Fitting a nanobody to a greasy, acidic patch on a RelE/ParE toxin

Oily side chains favor burial, while charged ones are costly to take out of water. This site, on a type II toxin-antitoxin RelE/ParE family toxin from Microbacterium, mixes the two. Its helices present leucine, isoleucine and valine beside aspartate and glutamate, and a binder has to accommodate both kinds.

Target sequence: MTKKWVRTRTTAETELQSAIAYYLDEGAADAALGLVDEFEAALDAIGSHPTIGSPRLEIELGIPGVRVFALRTYPYVIIYFDTPEFVDVRHVLHSSRDIPNRLAD

Starting nanobody: QVQLQESGGGLVQPGGSLRLSCAASGSIIGLKDAGWYRQAPGKQREPVAISLPGYPSTYAEPVKGRFTISRDNAQNKVYLQMNSLKPEDTAVYYCWLRRPGSREMSWGQGTQVTVSS

Co-folded model of the target and the binder:
């Protein structure tokens, strides 16, 4: 089972940094570190098993290949596309956000 | 075991600058995550800056645009450049780090920064 290359888009990197900054401003640097640890583990899991994320939005919105991976400890989801050549991570969003609207961009 | 030694603290006038240094020694294989906390008199310890390999540095709101964290992985050092200092920046500044493969944070003993007019 070959691990797929995982590419993180600038938008997703910016969104992750905003989440880190949020936890820092809450005085919770341990939560910021935990978020990053869990995010990196999630990317590792997605690279090993690209179909691990939910295809719910592909079904609901008709967007081919889109998958959603929810972090376990933190209220964030990873929005990615499983392409033949690599995994394309497009967003890291708070799970309370209007995800379909963000994808329509 | 990892030992951390902060240096570079002192007394400075408002608007001034200081550069803190944190040297890691002992049984260290390298640096992964590193950062700075501060604790002002009568206040809770608060994070200041985080440096994570492969990510842009992240800063607490009160210090954004004034403080810059940097690192020298070859020498196992972490720095905090503090510009445009204000009296509210007066605190003991602590560095911390995590080694590759460990979730445990190692902490320094702190260095006093005093900003007074």
């Amino acid at each position: 089972m070959t691990k797929k290359w995982v590419r993180t888009r600038t938008t997703a990197e910016t969104e992750l940094q905003s989440a880190i900054a949020y936890y820092l401003d809450e005085g919770a640097a341990d939560a910021a570190l935990g978020l990053v640890d869990e995010f990196e583990a999630a990317l590792d899991a997605i690279g090993s098993h690209p179909t691990i994320g939910s295809p719910r939005l592909e079904i609901e919105l008709g967007i081919p290949g889109v998958r959603v991976f929810a972090l376990r400890t933190y209220p964030y989801v990873i929005i990615y596309f499983d392409t033949p050549e690599f995994v394309d991570v497009r967003h890291v969003l708070h799970s309370s956000r209007d995800i379909p609207n963000r994808l329509a961009d | 075991q990892v030992q951390l030694q902060e240096s570079g603290g002192g007394l400075v006038q408002p608007g001034g600058s200081l550069r803190l240094s944190c040297a890691a020694s002992g049984s260290i294989i390298g640096l992964k995550d590193a950062g700075w906390y501060r604790q002002a008199p009568g206040k809770q310890r608060e994070p200041v800056a985080i440096s994570l390999p492969g990510y842009p540095s992240t800063y607490a709101e009160p210090v954004k645009g004034r403080f810059t964290i940097s690192r020298d992985n070859a020498q196992n050092k972490v720095y905090l450049q503090m510009n445009s200092l204000k009296p509210e920046d007066t605190a003991v500044y602590y560095c911390w780090l995590r080694r590759p493969g460990s979730r445990e944070m190692s902490w320094g003993q702190g260095t006093q920064v005093t900003v007074s007019s």

The structures and verdicts here are all computed, with no measured affinities behind them. Numbering runs sequentially along each chain and follows no antibody scheme. Every substitution is in the nanobody, and each candidate is built from and compared with the reference, the best design so far.

Q: What happens with Leu52 to Gln and Ser57 to Lys? In CDR2, Leu52 rests against target Val36, while Ser57 grazes target Gln17.

A: The pair is expected to hurt, and the model cannot place the nanobody with confidence. A polar amide may be a poor neighbor for valine, though the lysine could also contribute.

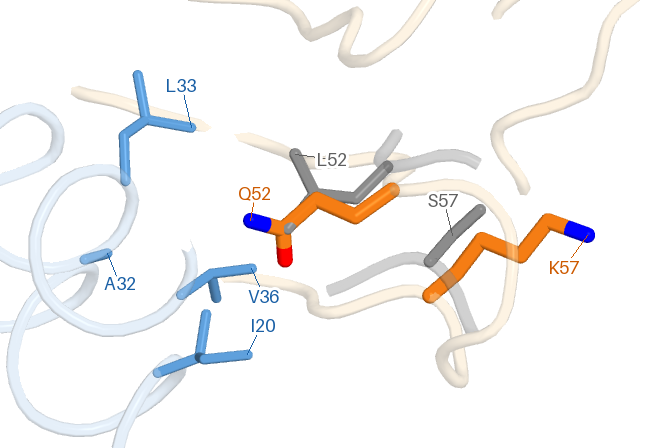
Leu52 to Gln and Ser57 to Lys near target Ile20, Leu33 and Val36, with old side chains gray, new ones orange and target residues blue. Here and below, any dashes link polar atoms that lie close in one sampled model; the discussion ignores those that don't recur across predictions.

Q: How does Arg103 to Lys fare? This CDR3 arginine forms a salt bridge with target Asp37.

A: It is predicted to be advantageous and becomes the reference. Lys103 keeps the positive charge but only brushes Asp37, so the contacts do not explain the gain. The bridge appears dispensable, perhaps because the nanobody's Lys32 and Arg98 already pair with that aspartate.

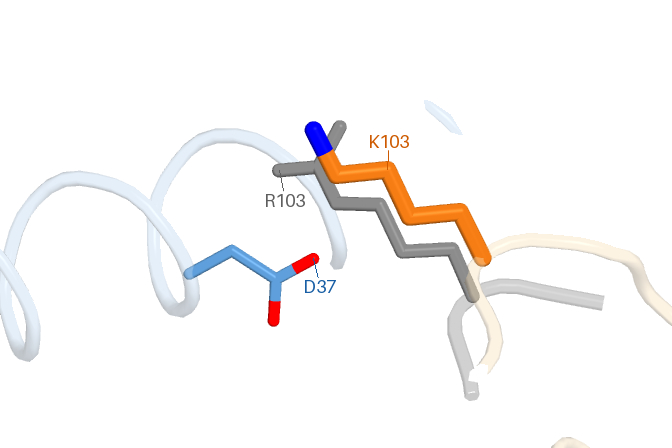
Arg103 to Lys beside target Asp37.

Q: What about Pro56 to Trp? The CDR2 proline lies against target Gln17.

A: This candidate is inferior by the score, with no reliable bound structure. The large indole may not fit, or the loop may depend on proline's constrained backbone.

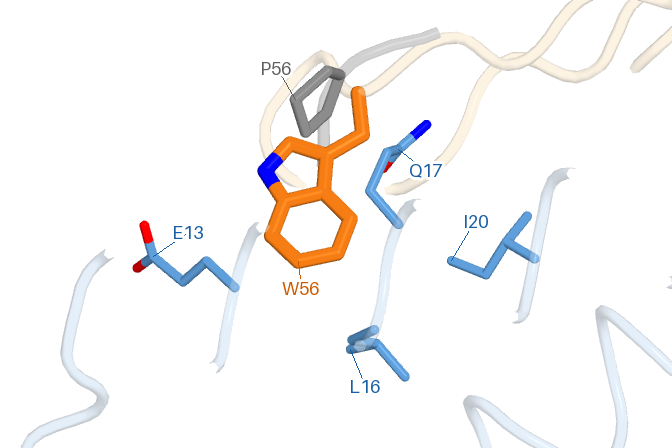
Pro56 to Trp, overlaid on the reference pose, with target Glu13, Leu16, Gln17 and Ile20.

Q: What do Tyr55 to Asn and Tyr59 to His do in CDR2? Tyr55 contacts target Leu16, Val36 and Glu40 and hydrogen-bonds to the glutamate. Tyr59 skims target Leu24 and Asp25.

A: They bring a predicted loss and leave the binding mode uncertain. Position 55 is the likelier cause, since asparagine can hydrogen-bond but lacks tyrosine's reach and broad nonpolar face.

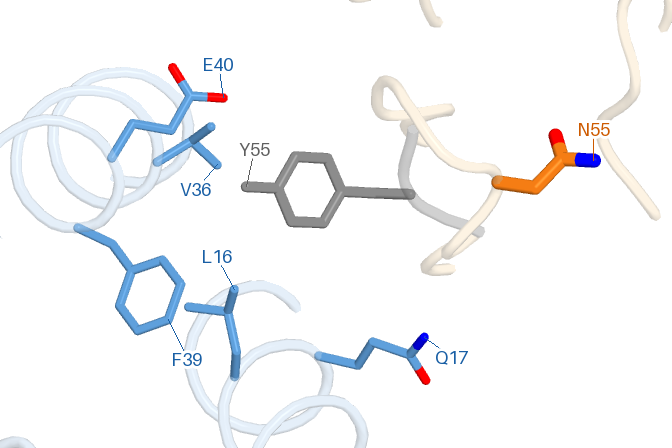
Tyr55 to Asn near target Leu16, Val36 and Glu40.

Q: And Tyr55 to Asn with Thr58 to Ile? Tyr55 has the same partners, while Thr58, also in CDR2, hydrogen-bonds to target Gln17 and nestles against target Ile20, Ala21 and Leu24.

A: The combination is predicted to be harmful, again without a dependable pose. The shared asparagine casts suspicion on losing Tyr55. Isoleucine also removes threonine's hydroxyl, but its separate effect is unknown.

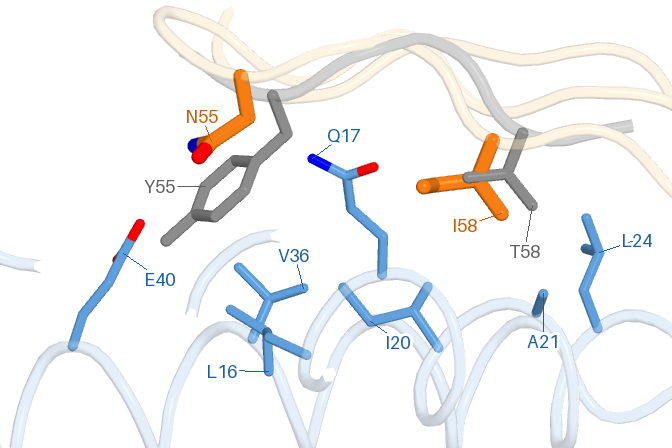
Thr58 to Ile and Tyr55 to Asn with target Leu16, Gln17, Ile20, Leu24 and Glu40.

Q: Where do Leu52 to Ile and Tyr59 to Leu lead? Leu52 meets target Val36, and Tyr59 lightly touches target Leu24 and Asp25.

A: To a predicted gain, and both enter the reference. Ile52 contacts target Leu33 as well as Val36, while Leu59 only grazes Leu24. Branching nearer the backbone may fit this nonpolar surface better, although neither substitution is tested alone.

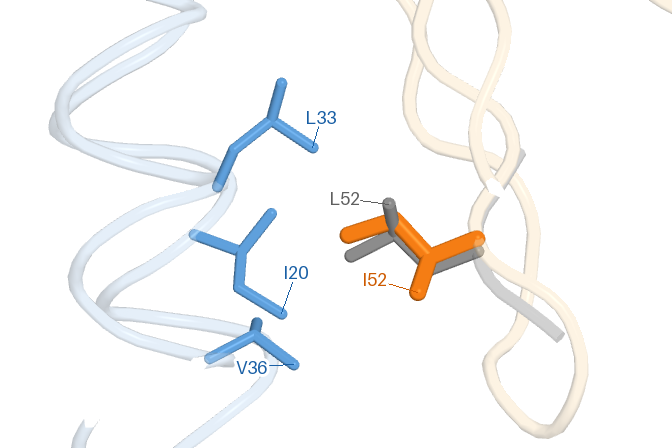
Leu52 to Ile near target Ile20, Leu33 and Val36.

Q: How do Leu59 to Arg and Trp96 to Tyr compare? Leu59 sits at the edge of target Leu24, and Trp96 in CDR3 leans on target Leu33.

A: They are expected to hurt badly. The nanobody shifts, leaving Tyr96 in faint contact with Leu33 and Arg59 skimming Leu24 and Asp25. Its Lys32 gains contact with target Val36 and Glu40, but its Asp33 leaves target Leu33, and its framework Tyr37 loses a hydrogen bond to the backbone of target Ala29. The smaller ring plausibly covers the leucine less well, though the arginine may share responsibility.

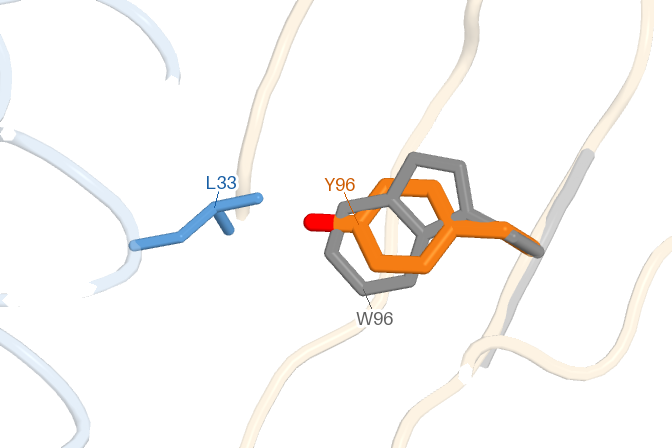
Trp96 to Tyr beside target Leu33, with the earlier nanobody overlaid on the candidate's pose.

Q: What comes of Ile50 to Tyr and Pro56 to His? In CDR2, Ile50 spans target Leu24 and Leu33, while Pro56 touches target Gln17.

A: A large predicted loss, with no trustworthy placement. Tyrosine may crowd the space between the leucines, and replacing proline may loosen the loop.

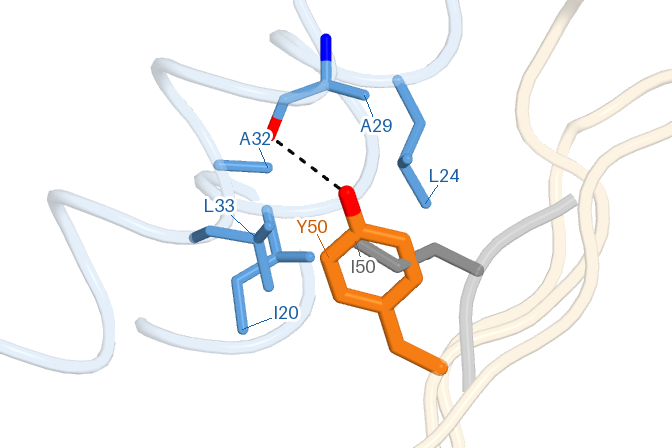
Ile50 to Tyr among target Ile20, Leu24, Ala29 and Leu33.

Q: What about Asp33 to Phe and Met105 to Arg? The nanobody's Asp33, in CDR1, touches target Leu33 and sits near the like charge of target Asp37. Met105 in CDR3 also contacts that leucine.

A: Together they are predicted to be highly damaging. The new contacts look attractive: Phe33 meets target Leu33, Val36 and Asp37, Arg105 forms a salt bridge with target Asp30, and the Gly101 backbone hydrogen-bonds to Asp37. However, methionine's contact with the leucine disappears, as does Tyr37's bond to target Ala29. Those losses may outweigh the additions, but the contacts alone do not settle it.

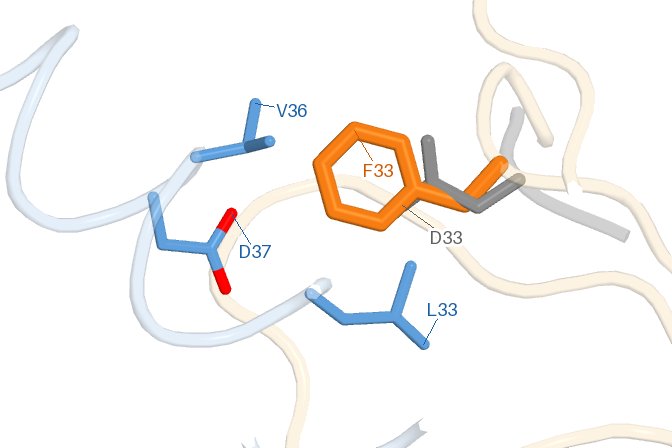
Asp33 to Phe near target Leu33, Val36 and Asp37.

Q: How does the nanobody respond to Ile52 to Pro and Pro56 to Ala? Ile52 covers target Leu33 and Val36, and Pro56 adjoins target Gln17.

A: The candidate is far inferior by the score, and its pose is unresolved. Adding a backbone constraint in one place and releasing another could reshape CDR2, besides sacrificing isoleucine's packing.

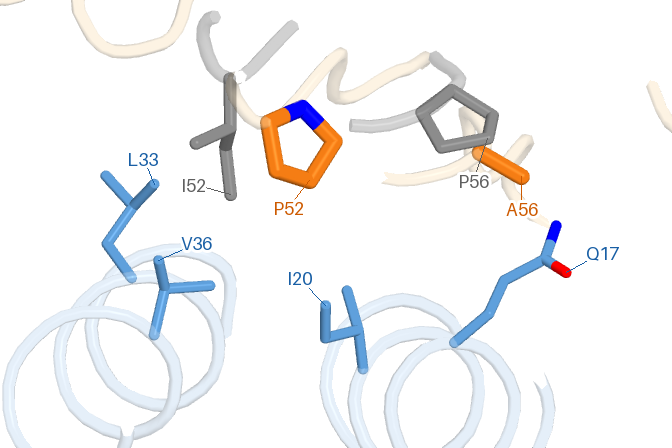
Ile52 to Pro and Pro56 to Ala with target Gln17, Ile20, Leu33 and Val36.

Q: What follows from Tyr55 to Leu and Lys103 to Asn? Tyr55 contacts target Leu16 and Val36 and hydrogen-bonds to target Glu40, while Lys103 brushes target Asp37.

A: The pair is predicted to be very harmful. Leu55 keeps both nonpolar partners but cannot hydrogen-bond to Glu40. Asn103 still grazes Asp37, and Ser57 gains a backbone hydrogen bond with target Gln17. Nonpolar contact alone seems insufficient at position 55.

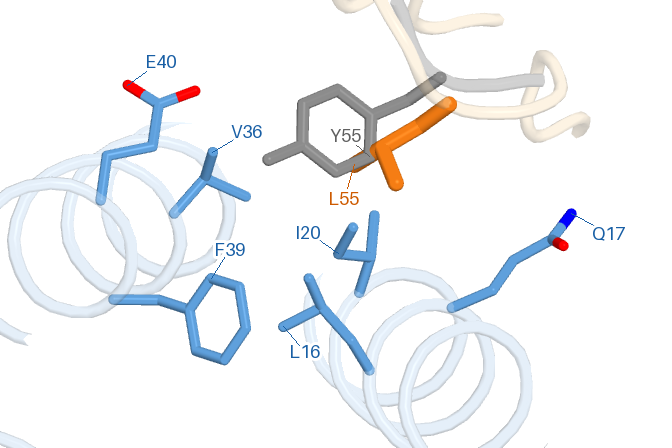
Tyr55 to Leu near target Leu16, Val36 and Glu40.

Q: What if Lys103 to Asn comes with Lys32 to His? Lys32 in CDR1 forms a salt bridge with target Asp37, which Lys103 touches only lightly.

A: This is predicted to be tolerated, about level with the reference, which stays. Neither new residue holds a consistent target contact. The Gly101 backbone bonds to Asp37, while Tyr37 loses its bond to target Ala29. Both lysines appear expendable, which points to Leu55 as the main problem in the previous candidate.

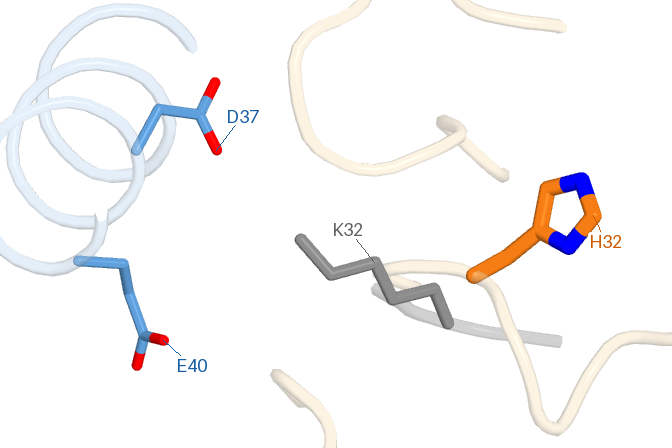
Lys32 to His near target Asp37 and Glu40.

Q: How do Asp33 to Leu and Lys103 to Arg fare? The nanobody's Asp33 touches target Leu33 close to target Asp37, and Lys103 skims the latter.

A: They are expected to hurt greatly, and no convincing complex emerges. Arginine reverses an earlier gain, but the starting design had a defined interface with it. Both hydrophobic replacements for Asp33 now belong to much inferior candidates, suggesting that its small size or polarity matters despite the nearby negative charge.

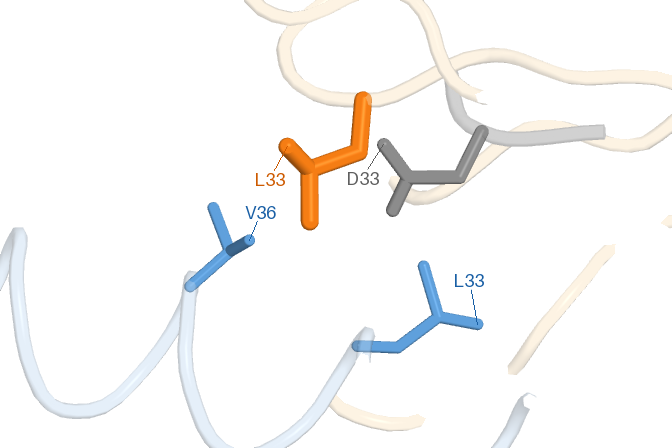
Nanobody Asp33 to Leu near target Leu33 and Val36.

Q: What do Ile28 to Gly in CDR1 and Pro53 to Ala in CDR2 do? Neither original residue keeps a regular contact with the target.

A: They are predicted to be helpful, and both join the reference. The replacements also lack lasting target contacts, so any explanation is indirect. Greater backbone freedom might let the loops settle more comfortably.

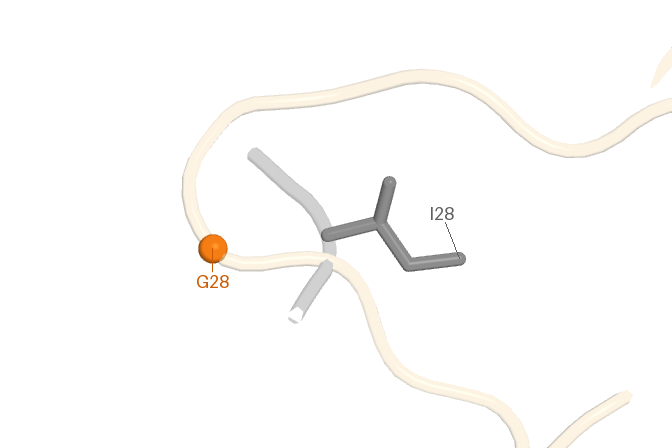
Ile28 to Gly, with the earlier nanobody overlaid on the candidate's pose and no target residue close enough to draw.

Q: What about Ile50 to Asp and Arg98 to Lys? Ile50 contacts target Leu24 and Leu33. Arg98 in CDR3 lies along that same Leu33 and forms a salt bridge with target Asp37.

A: The result is a large predicted loss, with the nanobody's placement in doubt. Burying a carboxylate between leucines is probably costly, and lysine may not reproduce arginine's combination of packing and charge pairing.

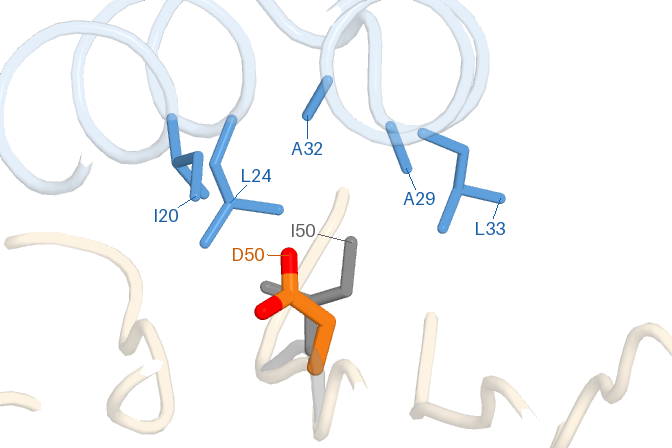
Ile50 to Asp, overlaid on the reference pose, with target Ile20, Leu24, Ala29 and Leu33.

Q: What does Ile50 to Ala do alone, at this same spot between target Leu24 and Leu33?

A: It is predicted to be severely damaging. Ala50 retains Leu24 but no longer reaches Leu33. Framework Pro47 gains contact with target Asp25, and Met105 with target Ala29, but Thr58 loses its hydrogen bond to target Gln17 and framework Glu61 its backbone hydrogen bond with Asp25. Isoleucine's size and shape seem to seat the surrounding interface.

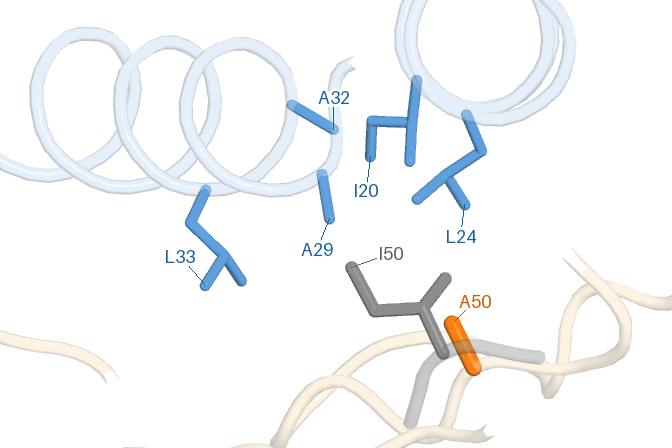
Ile50 to Ala among target Ile20, Leu24, Ala29 and Leu33.

Q: How do Gly30 to Asp and Leu31 to Met compare? Neither CDR1 residue consistently touches the target.

A: They are predicted to be harmless but offer no clear gain, so the reference stands. Both replacements also lack persistent target contacts, which probably explains the indifference.

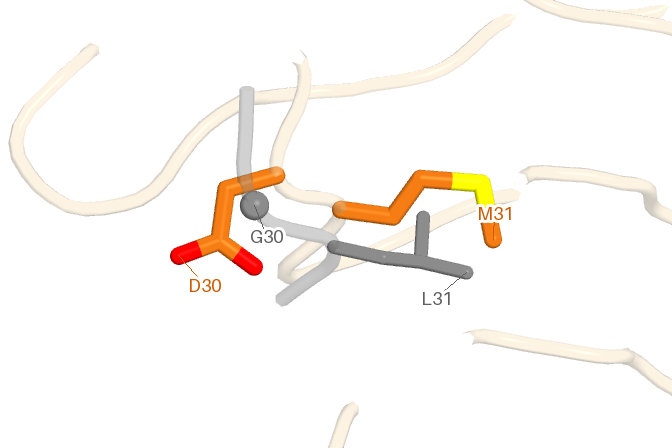
Gly30 to Asp and Leu31 to Met, with no target residue close enough to draw.

The best design overall carries Ile28 to Gly, Leu52 to Ile, Pro53 to Ala, Tyr59 to Leu and Arg103 to Lys. It is far superior to the start by the score, and its predicted interface is moderately confident.

Final nanobody: QVQLQESGGGLVQPGGSLRLSCAASGSGIGLKDAGWYRQAPGKQREPVAISIAGYPSTLAEPVKGRFTISRDNAQNKVYLQMNSLKPEDTAVYYCWLRRPGSKEMSWGQGTQVTVSS

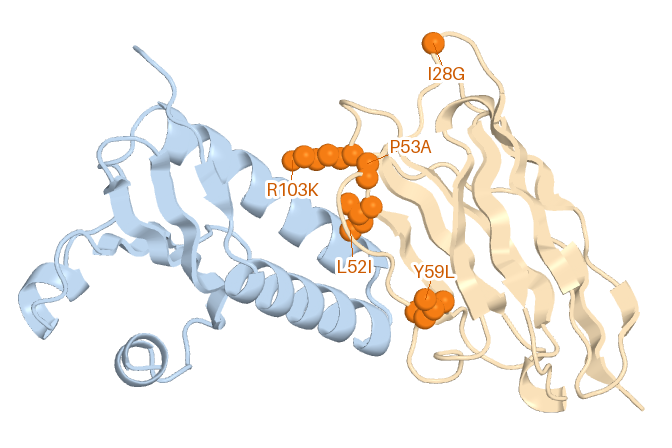
The final complex, with the target pale blue, the nanobody pale orange and side chains that differ from the start as orange spheres.

For this target, the predictions favor well-fitted nonpolar cover over its Leu24, Leu33 and Val36. That means isoleucine at nanobody position 50, the best-isolated requirement, supported by Ile52, Trp96 and Met105. They favor Tyr55, whose ring meets target Leu16 and Val36 while its hydroxyl reaches Glu40, and Pro56 beside target Gln17. The preferred designs also keep Thr58 bonded to that glutamine, Arg98 paired with target Asp37, and framework Tyr37 and Pro47 around target Ala29 and Leu24, though none of these is tested alone.

The predictions argue against shrinking, enlarging or charging position 50, and, less directly, against glutamine or proline at 52 and hydrophobic replacements for the nanobody's Asp33. Positions 30 to 32 look more forgiving. Extra salt bridges to this acidic surface bring no dependable predicted benefit, and preserving the nonpolar fit appears to matter more.